# Reshaping a Helical Minibinder Along the Surface of a DUF3764 Domain

The target is a DUF3764 domain-containing protein from bacteria.

Target sequence: MTETTVLDFRLSNSFEEYRDHMNAPEQQAMFAQMGVSTFYIGVCKDDPTRATVMFQGPENVLHDVFINPETKPVVEASGHVYDGTVITRWLA

Starting binder, a minibinder of 88 residues: QKKKEKIKEAIILFLLVYVIYEFLKEEKFDKKEVEKDIAPLVEQAPNLGVEELINKFIEVFKKKGVSKKKLKKFYKKMKKVVKKVLNN

Predicted complex (target, then binder):
């Protein structure tokens, strides 16, 4: 069963900088190693400091990596403000 | 046990790529030129031990002319993040 993980969060950089980071080949390779892919990366039309990313992959993988506190500096290097991130998880 | 170990491996990989990005910024490397050398190594990560992966990352920058002193500092940072994750 696959899981979609939706992250809703604040940006500390521009959306363009965030998007370029996420689309970097080594970042995409890293997600692929987890069996995870990004299928949506977007910015809130009414608030350019708010973004959403949607991942698809095996159950629990993206979520469990994200909530581990060791991940925080990596996440924040992308411009994703870790604290206050809203996580929703969907099964298909 | 296997699931927890797989999560730690993913976090280690995330942290190693983070250390590489910090290094790229400090040394003002063209990110796009380095990305094509780093991405294949990340893809091979499950088939490598952590030490071998780190050494391959070091070789990328050694080939680009980074000084021995800076490579040693870079190596130490990578080893530190790996140790921190494995000890938790």
């Amino acid at each position: 069963m696959t899981e979609t993980t939706v992250l809703d969060f604040r940006l500390s950089n521009s959306f363009e900088e965030y998007r370029d980071h996420m689309n970097a080949p080594e970042q995409q390779a890293m997600f692929a190693q987890m069996g995870v892919s990004t299928f949506y990366i977007g910015v809130c039309k009414d608030d350019p400091t708010r973004a959403t990313v949607m991942f698809q992959g095996p159950e629990n993988v993206l979520h469990d990596v994200f909530i581990n506190p060791e991940t925080k500096p990596v996440v924040e290097a992308s411009g994703h403000v870790y604290d206050g991130t809203v996580i929703t998880r969907w099964l298909a | 046990q296997k699931k927890k170990e797989k999560i730690k491996e993913a976090i280690i990989l995330f942290l190693l790529v983070y250390v590489i990005y910090e290094f790229l910024k400090e040394e003002k490397f063209d990110k796009k030129e380095v990305e094509k050398d780093i991405a294949p190594l990340v893809e091979q990560a499950p088939n490598l031990g952590v030490e071998e992966l780190i050494n391959k990352f070091i070789e990328v920058f050694k080939k680009k002319g980074v000084s021995k002193k800076k490579l040693k500092k870079f190596y130490k940072k990578m080893k530190k993040v790996v140790k921190k994750v494995l000890n938790n």

Every structure here is a computed model, and each change in binding was predicted, not measured.

## The middle of helix 1: Leu13, Leu15 and Val17

The first candidate changed leucine 13 to phenylalanine. In the starting design, which served as the first template, Leu13 sat on the binder's helix 1 and rested against the target's Met30 and Gln33. The candidate ranked worse, so the template stayed as it was. The model gave no placement of Phe13 reliable enough to read contacts from. Phenylalanine is as nonpolar as leucine but bulkier, so the likely problem is size: the space beside Met30 and Gln33 may not take a ring easily.

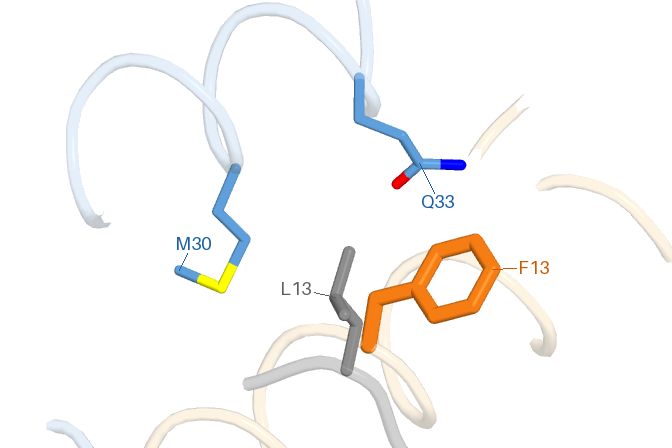
Close-up of leucine 13 to phenylalanine, with the old binder side chain in gray, the new one in orange, and the target's Met30 and Gln33 in blue. Dashes in these pictures mark polar contacts in a single prediction; the text counts only contacts that most of the models share.

The same position was then changed from leucine 13 to histidine. The residue being replaced still had its nonpolar contact with the target's Met30 and its contact with Gln33. This candidate also ranked worse than the template, which was kept. Again the new side chain had no trustworthy placement. Histidine is more polar than leucine, and that probably suits a neighbor like Met30 less well.

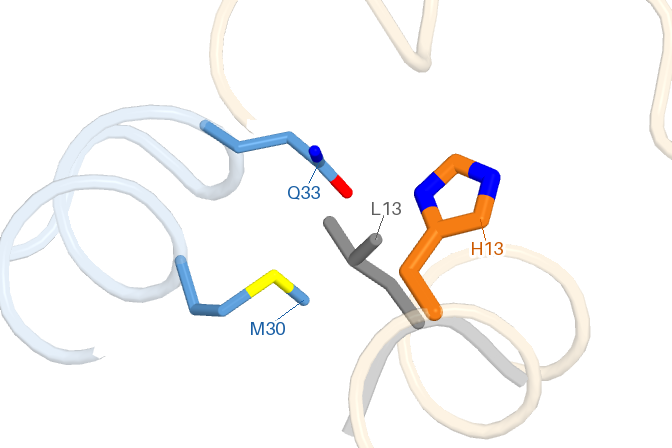
Close-up of leucine 13 to histidine, with the target's Met30 and Gln33.

The next candidate carried two changes on helix 1: leucine 15 to alanine and valine 17 to glutamate. In the template, Leu15 lay against the target's Val74, and Val17 against its Met30. Together the changes ranked worse, and neither was carried forward. No dependable contacts could be read for either new residue. A plausible reading is that alanine offers less nonpolar surface to Val74 while glutamate sets a charge where Met30 had a nonpolar partner, but the pair cannot be separated.

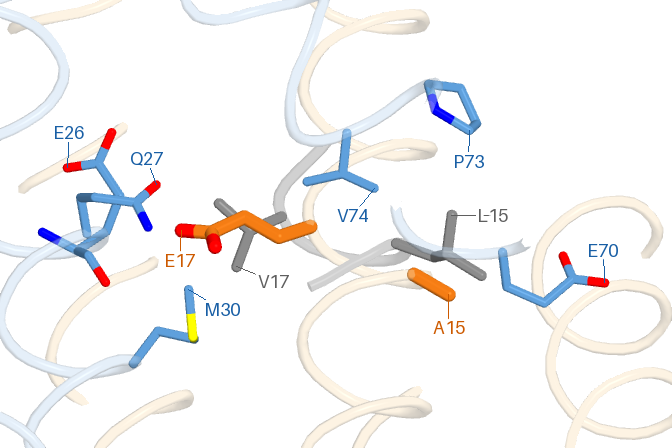
Close-up of valine 17 to glutamate and leucine 15 to alanine, with the target's Glu26, Gln27, Met30, Glu70, Pro73 and Val74.

## Farther along helix 1: Tyr21 and its neighbors

Tyrosine 21 to phenylalanine came next, a change that removes only a hydroxyl group. Tyr21 touched the target's His21 and Glu26, and it hydrogen-bonded to Glu26 and Gln27. Without the hydroxyl, the candidate ranked worse, and the template was retained. The position of Phe21 was too uncertain to list its contacts. Since the ring is still there, the loss of hydrogen bonding is the likeliest cause.

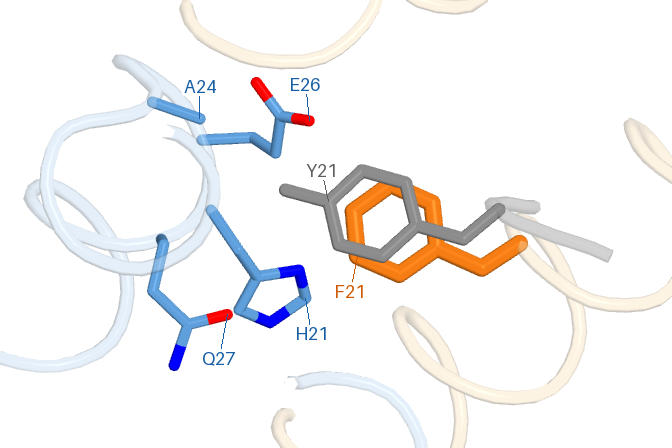
Close-up of tyrosine 21 to phenylalanine, with the target's His21, Ala24, Glu26 and Gln27.

Position 17 was then changed on its own, valine 17 to leucine. Val17 had one target contact, with Met30. The candidate ranked better and became the new template. Leu17 kept the contact with Met30 and added one with the target's Glu26, while the binder's Glu35, on helix 2, lost its own contact with Glu26. Leucine is slightly larger than valine and equally nonpolar, so extra reach at this spot probably helped.

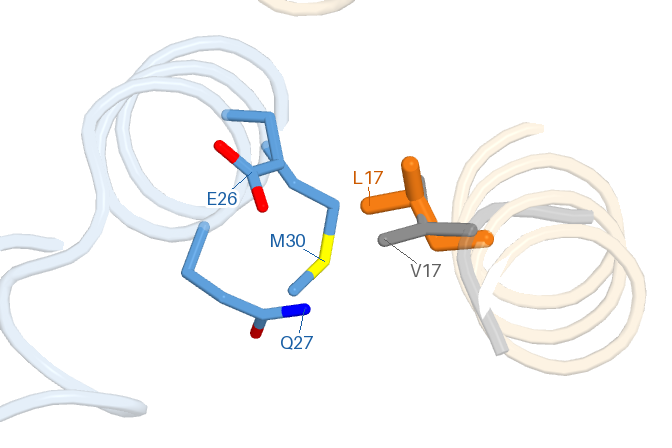
Close-up of valine 17 to leucine, with the target's Glu26, Gln27 and Met30.

Two changes followed together: isoleucine 11 to leucine and tyrosine 21 to glutamine. In the template, Ile11 lay against the target's Val65 and Asn68; Tyr21 touched His21, Glu26 and Gln27 and hydrogen-bonded to the last two. The candidate ranked worse and was set aside. Leu11 kept only Asn68, and Gln21 made just faint contact with His21 and Gln27. Elsewhere, the binder's Ile7 lost Val65, while its Lys84 gained a salt bridge with the target's Glu70. The loss of the aromatic ring at position 21 may account for part of the result, though the change at position 11 came with it.

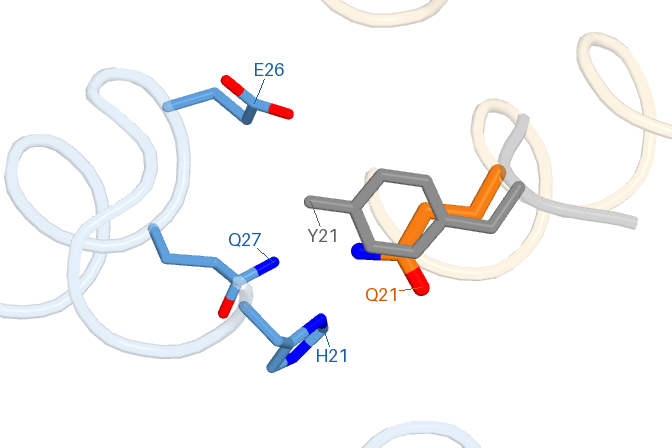
Close-up of tyrosine 21 to glutamine, with the target's His21, Glu26 and Gln27.

## Helix 2 against Pro25 and Glu26

Attention moved to the binder's helix 2, with alanine 39 to phenylalanine. Ala39 is a small residue that touched the target's Pro25 and Glu26. The candidate ranked far worse, leaving the template unchanged. Phe39 could not be placed with confidence. Alanine suggests a close approach between the two surfaces, and a large ring there probably has too little room.

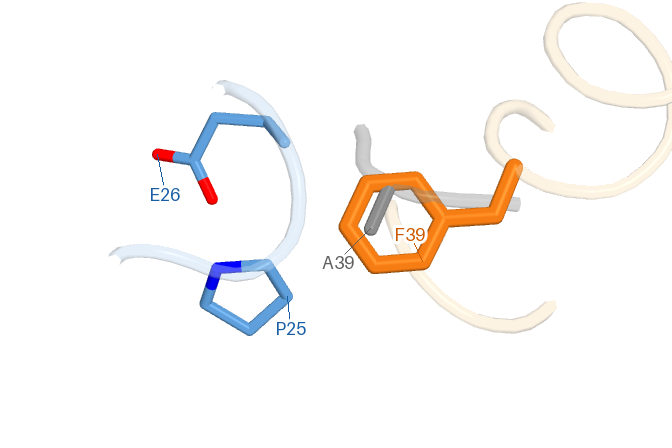
Close-up of alanine 39 to phenylalanine, with the target's Pro25 and Glu26.

The following candidate combined isoleucine 38 to arginine with alanine 39 to threonine. Ile38 touched the target's Glu26, and Ala39 touched both Pro25 and Glu26. This pair, too, ranked far worse and was not adopted. Neither new side chain had a reliable position. Arginine's positive charge might have been expected to suit Glu26, yet no such benefit appeared in the ranking. Both new side chains are larger than the ones they replaced, so crowding is possible, but the contacts do not settle which change did the harm.

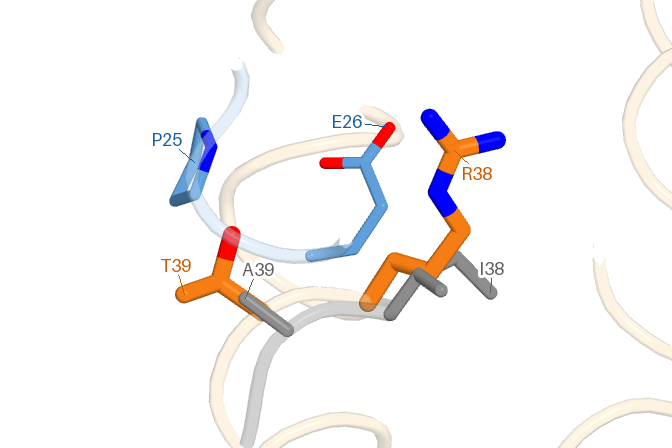
Close-up of alanine 39 to threonine and isoleucine 38 to arginine, laid onto the earlier design's pose, with the target's Pro25 and Glu26.

## Back to helix 1: Tyr18 and Tyr21

Tyrosine 21 to threonine was tried alone. As before, Tyr21 touched the target's His21, Glu26 and Gln27, with hydrogen bonds to Glu26 and Gln27. The candidate ranked far worse, and Tyr21 remained in the template. No confident contacts were available for Thr21. Threonine keeps a hydroxyl but is much smaller and has no ring, so a hydroxyl alone seems not to be enough here.

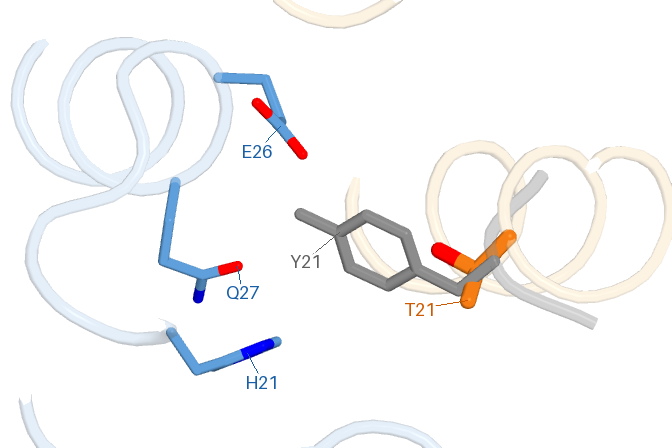
Close-up of tyrosine 21 to threonine, with the target's His21, Glu26 and Gln27.

Nearby on the same helix, tyrosine 18 was changed to histidine. Tyr18 had rested against the target's Pro73, Val74 and Ala77. The candidate ranked far better, and His18 entered the template. Curiously, the new residue touched only Val74, fewer neighbors than the tyrosine had. The contacts therefore do not explain the gain, and its cause remains open.

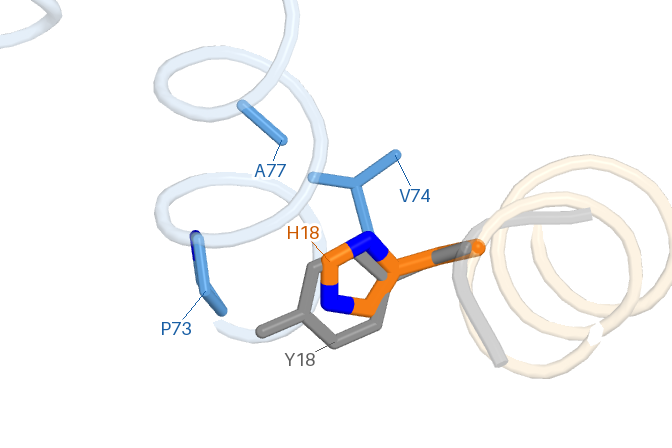
Close-up of tyrosine 18 to histidine, with the target's Pro73, Val74 and Ala77.

A further candidate changed tyrosine 21 to glutamate. The tyrosine was still touching the target's His21 and Glu26 and hydrogen-bonding to Glu26 and Gln27. With glutamate in its place the design ranked far worse, so the template was unchanged. Glu21 sat close to the target's Glu26, and both carry a negative charge. Their repulsion, on top of the lost tyrosine contacts, is a likely reason.

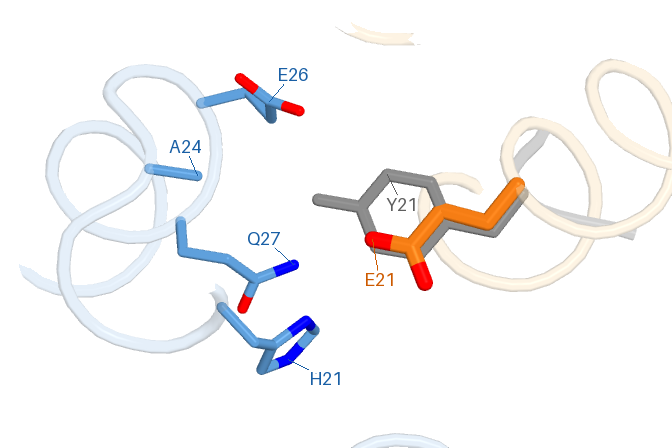
Close-up of tyrosine 21 to glutamate, with the target's His21, Ala24, Glu26 and Gln27.

## Pairs of changes across both helices

Leucine 15 to glycine was joined by glutamate 43 to arginine on helix 2. In the current template, Leu15 lay against the target's Glu70, while the backbone of Glu43 hydrogen-bonded to Gln33. The candidate ranked worse and was dropped. Gly15 had only slight contact with Val74, and the binder's Ile11 lost its contact with Thr71. The backbone hydrogen bond at position 43 survived. Glycine has no side chain to fill the space leucine left, which may have contributed, though the arginine cannot be ruled out.

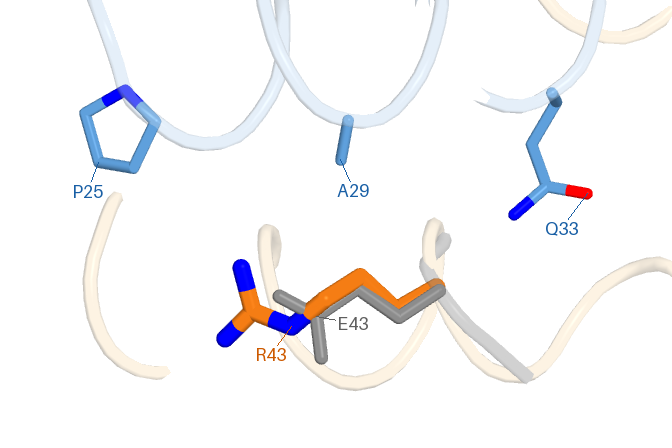
Close-up of glutamate 43 to arginine, with the target's Pro25, Ala29 and Gln33.

The next pair was lysine 31 to glutamate and glutamate 35 to aspartate, both on helix 2. Lys31 grazed the target's His21, Ala24 and Glu26. Glu35 touched Pro25 and already sat near Glu26, a residue of the same charge. The candidate ranked far worse, so both original residues stayed. Glu31 now put another negative charge close to Glu26, whereas Asp35 kept the contacts and the like-charge closeness of Glu35. The added repulsion from position 31 is a reasonable suspect, but the two changes were not tested apart.

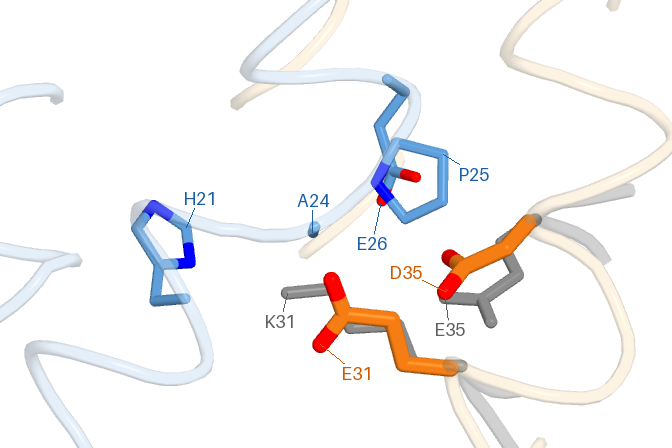
Close-up of glutamate 35 to aspartate and lysine 31 to glutamate, with the target's His21, Ala24, Pro25 and Glu26.

Isoleucine 11 to threonine was then combined with alanine 39 to tryptophan. Ile11 touched the target's Val65, Asn68 and Thr71; Ala39 touched Pro25 and Glu26. The result ranked far worse, and the template held. Thr11 kept only Asn68, and Trp39 met Glu26 and Ala29 but no longer Pro25. Around them, the binder's Ile7 lost Val65, Ala10 lost Met34 and Leu13 lost Met30, while Phe14 gained Met34 and Val65 and Leu15 gained Thr71. Such a broad rearrangement could reflect the bulk of tryptophan, the smaller and more polar threonine, or both.

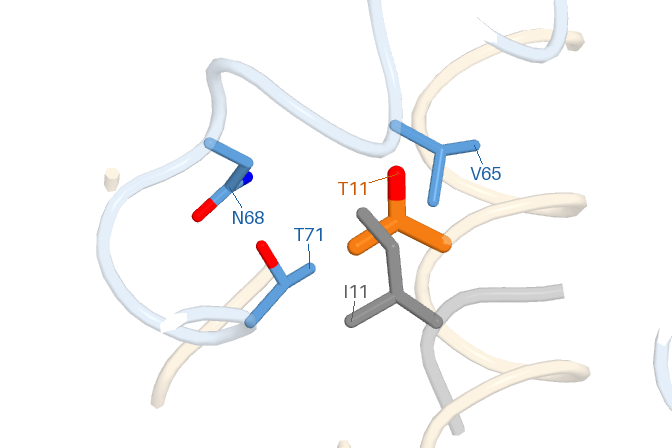
Close-up of isoleucine 11 to threonine, with the target's Val65, Asn68 and Thr71.

## The nonpolar face of helix 1

Alanine 10 to leucine and phenylalanine 14 to tryptophan were introduced together. Ala10 touched only the target's Met34. Phe14 lay against Met30, Thr71, Val74 and Val75. The candidate ranked better and supplied the new template. Leu10 reached Met30, Gln33, Met34 and Val65. Trp14 gave up Thr71 but added Phe31, Met34 and Val65, along with a hydrogen bond to Gln27. Leu15 regained Val74, His18 regained Pro73, and the backbone of the binder's Val42 gained a hydrogen bond to Gln33. Larger nonpolar side chains on this face probably cover more of the target, though the share owed to each is unknown.

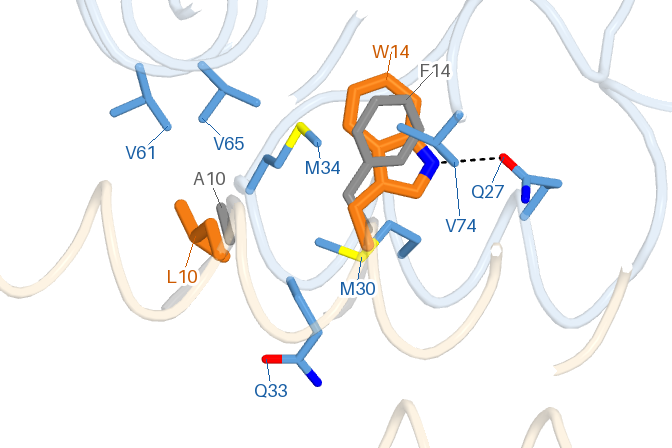
Close-up of phenylalanine 14 to tryptophan and alanine 10 to leucine, with the target's Gln27, Met30, Gln33, Met34, Val61, Val65 and Val74.

Another candidate paired leucine 13 to arginine with phenylalanine 23 to valine. Leu13 touched the target's Met30 and Gln33; Phe23 had no steady contact with the target. The pair ranked far worse and was rejected. Arg13 kept Met30 but lost Gln33, and Val23 remained without a steady contact. The binder's Ile11, Leu17 and Ile38 lost their contacts with Thr71, Met30 and Glu26 respectively, while Val85 gained one with Glu70. A charged side chain beside Met30 is a poor chemical match and may be part of the cause, but an effect of position 23 within the binder is also possible.

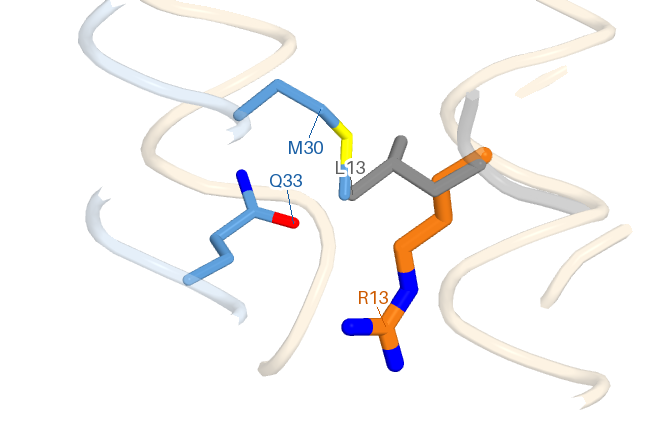
Close-up of leucine 13 to arginine, with the target's Met30 and Gln33.

## The outer edges of the interface

At the start of helix 1, lysine 3 was changed to tyrosine, together with valine 60 to isoleucine on helix 3. Lys3 had formed a salt bridge with the target's Asp64 in the starting design, but in the current template it had no steady target contact, and neither did Val60. The candidate ranked better and became the template. Tyr3 both touched Asp64 and hydrogen-bonded to it. Ile60 still had no steady contact, and the binder's Lys31 gained a salt bridge with Glu26. Tyrosine's mix of ring and polar hydroxyl may suit this edge, although the change at position 60 could also have played a part.

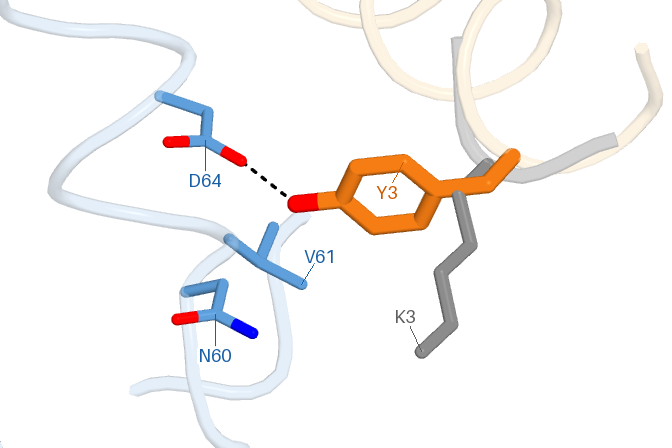
Close-up of lysine 3 to tyrosine, with the target's Asn60, Val61 and Asp64.

Proline 46 to methionine, on helix 2, was paired with asparagine 88 to glutamine at the end of the chain. Pro46 touched the target's Gln33, and Asn88 hydrogen-bonded to Glu70. The candidate ranked about the same as the template, which was kept. Met46 still touched Gln33. Gln88 hydrogen-bonded to Asn68 as well as Glu70, while Trp14 lost its contact with Thr71. The small gain and small loss may have roughly balanced.

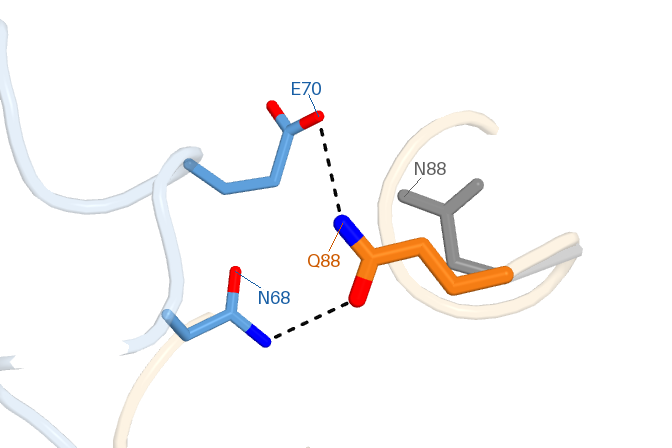
Close-up of asparagine 88 to glutamine, with the target's Asn68 and Glu70.

The best design overall is therefore the one carrying Tyr3, Leu10, Trp14, Leu17, His18 and Ile60. It ranked far better than the starting design, and its predicted interface is confident.

Final binder sequence: QKYKEKIKELIILWLLLHVIYEFLKEEKFDKKEVEKDIAPLVEQAPNLGVEELINKFIEIFKKKGVSKKKLKKFYKKMKKVVKKVLNN

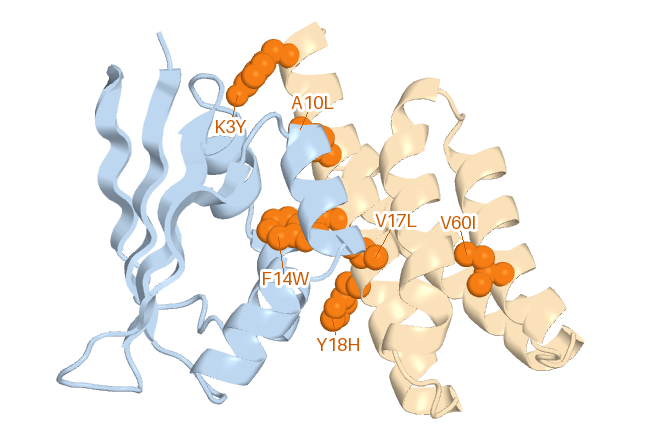
The whole final complex, with the target in pale blue, the binder in pale orange, and the side chains that differ from the start as orange spheres.

## What this target wants from a binder

The predictions favor a binder whose helix 1 carries most of the interface, with a nonpolar face against the target's Met30, Met34, Val65 and Val74. Leucine is favored at position 13, where phenylalanine and histidine each ranked worse alone and arginine ranked far worse alongside another change. Leucine is also favored over valine at position 17. Leucine at 10 and tryptophan at 14 look useful as a pair. Keeping isoleucine at 11 and leucine at 15 is the safer choice, but their replacements were only tried in company.

Tyr21 is the clearest requirement. Phenylalanine, threonine and glutamate each ranked worse or far worse alone, and glutamine did so within a pair. The predictions favor a side chain with both a ring and a hydroxyl, facing the target's His21, Glu26 and Gln27. Histidine at 18 is strongly favored over tyrosine, for reasons the contacts do not show.

On helix 2, position 39 is best left small: phenylalanine alone ranked far worse, as did the pairs containing threonine or tryptophan. Near the target's Glu26, added negative charge is best avoided. Glutamate at 21 supports this directly, and glutamate at 31 agrees with it less certainly. A lysine at 31 can instead form a salt bridge there.

At the edges, tyrosine at 3 is a promising partner for the target's Asp64, with the caveat that it arrived together with isoleucine at 60. Positions 46 and 88 appear more tolerant, since changing both left the predicted ranking about the same.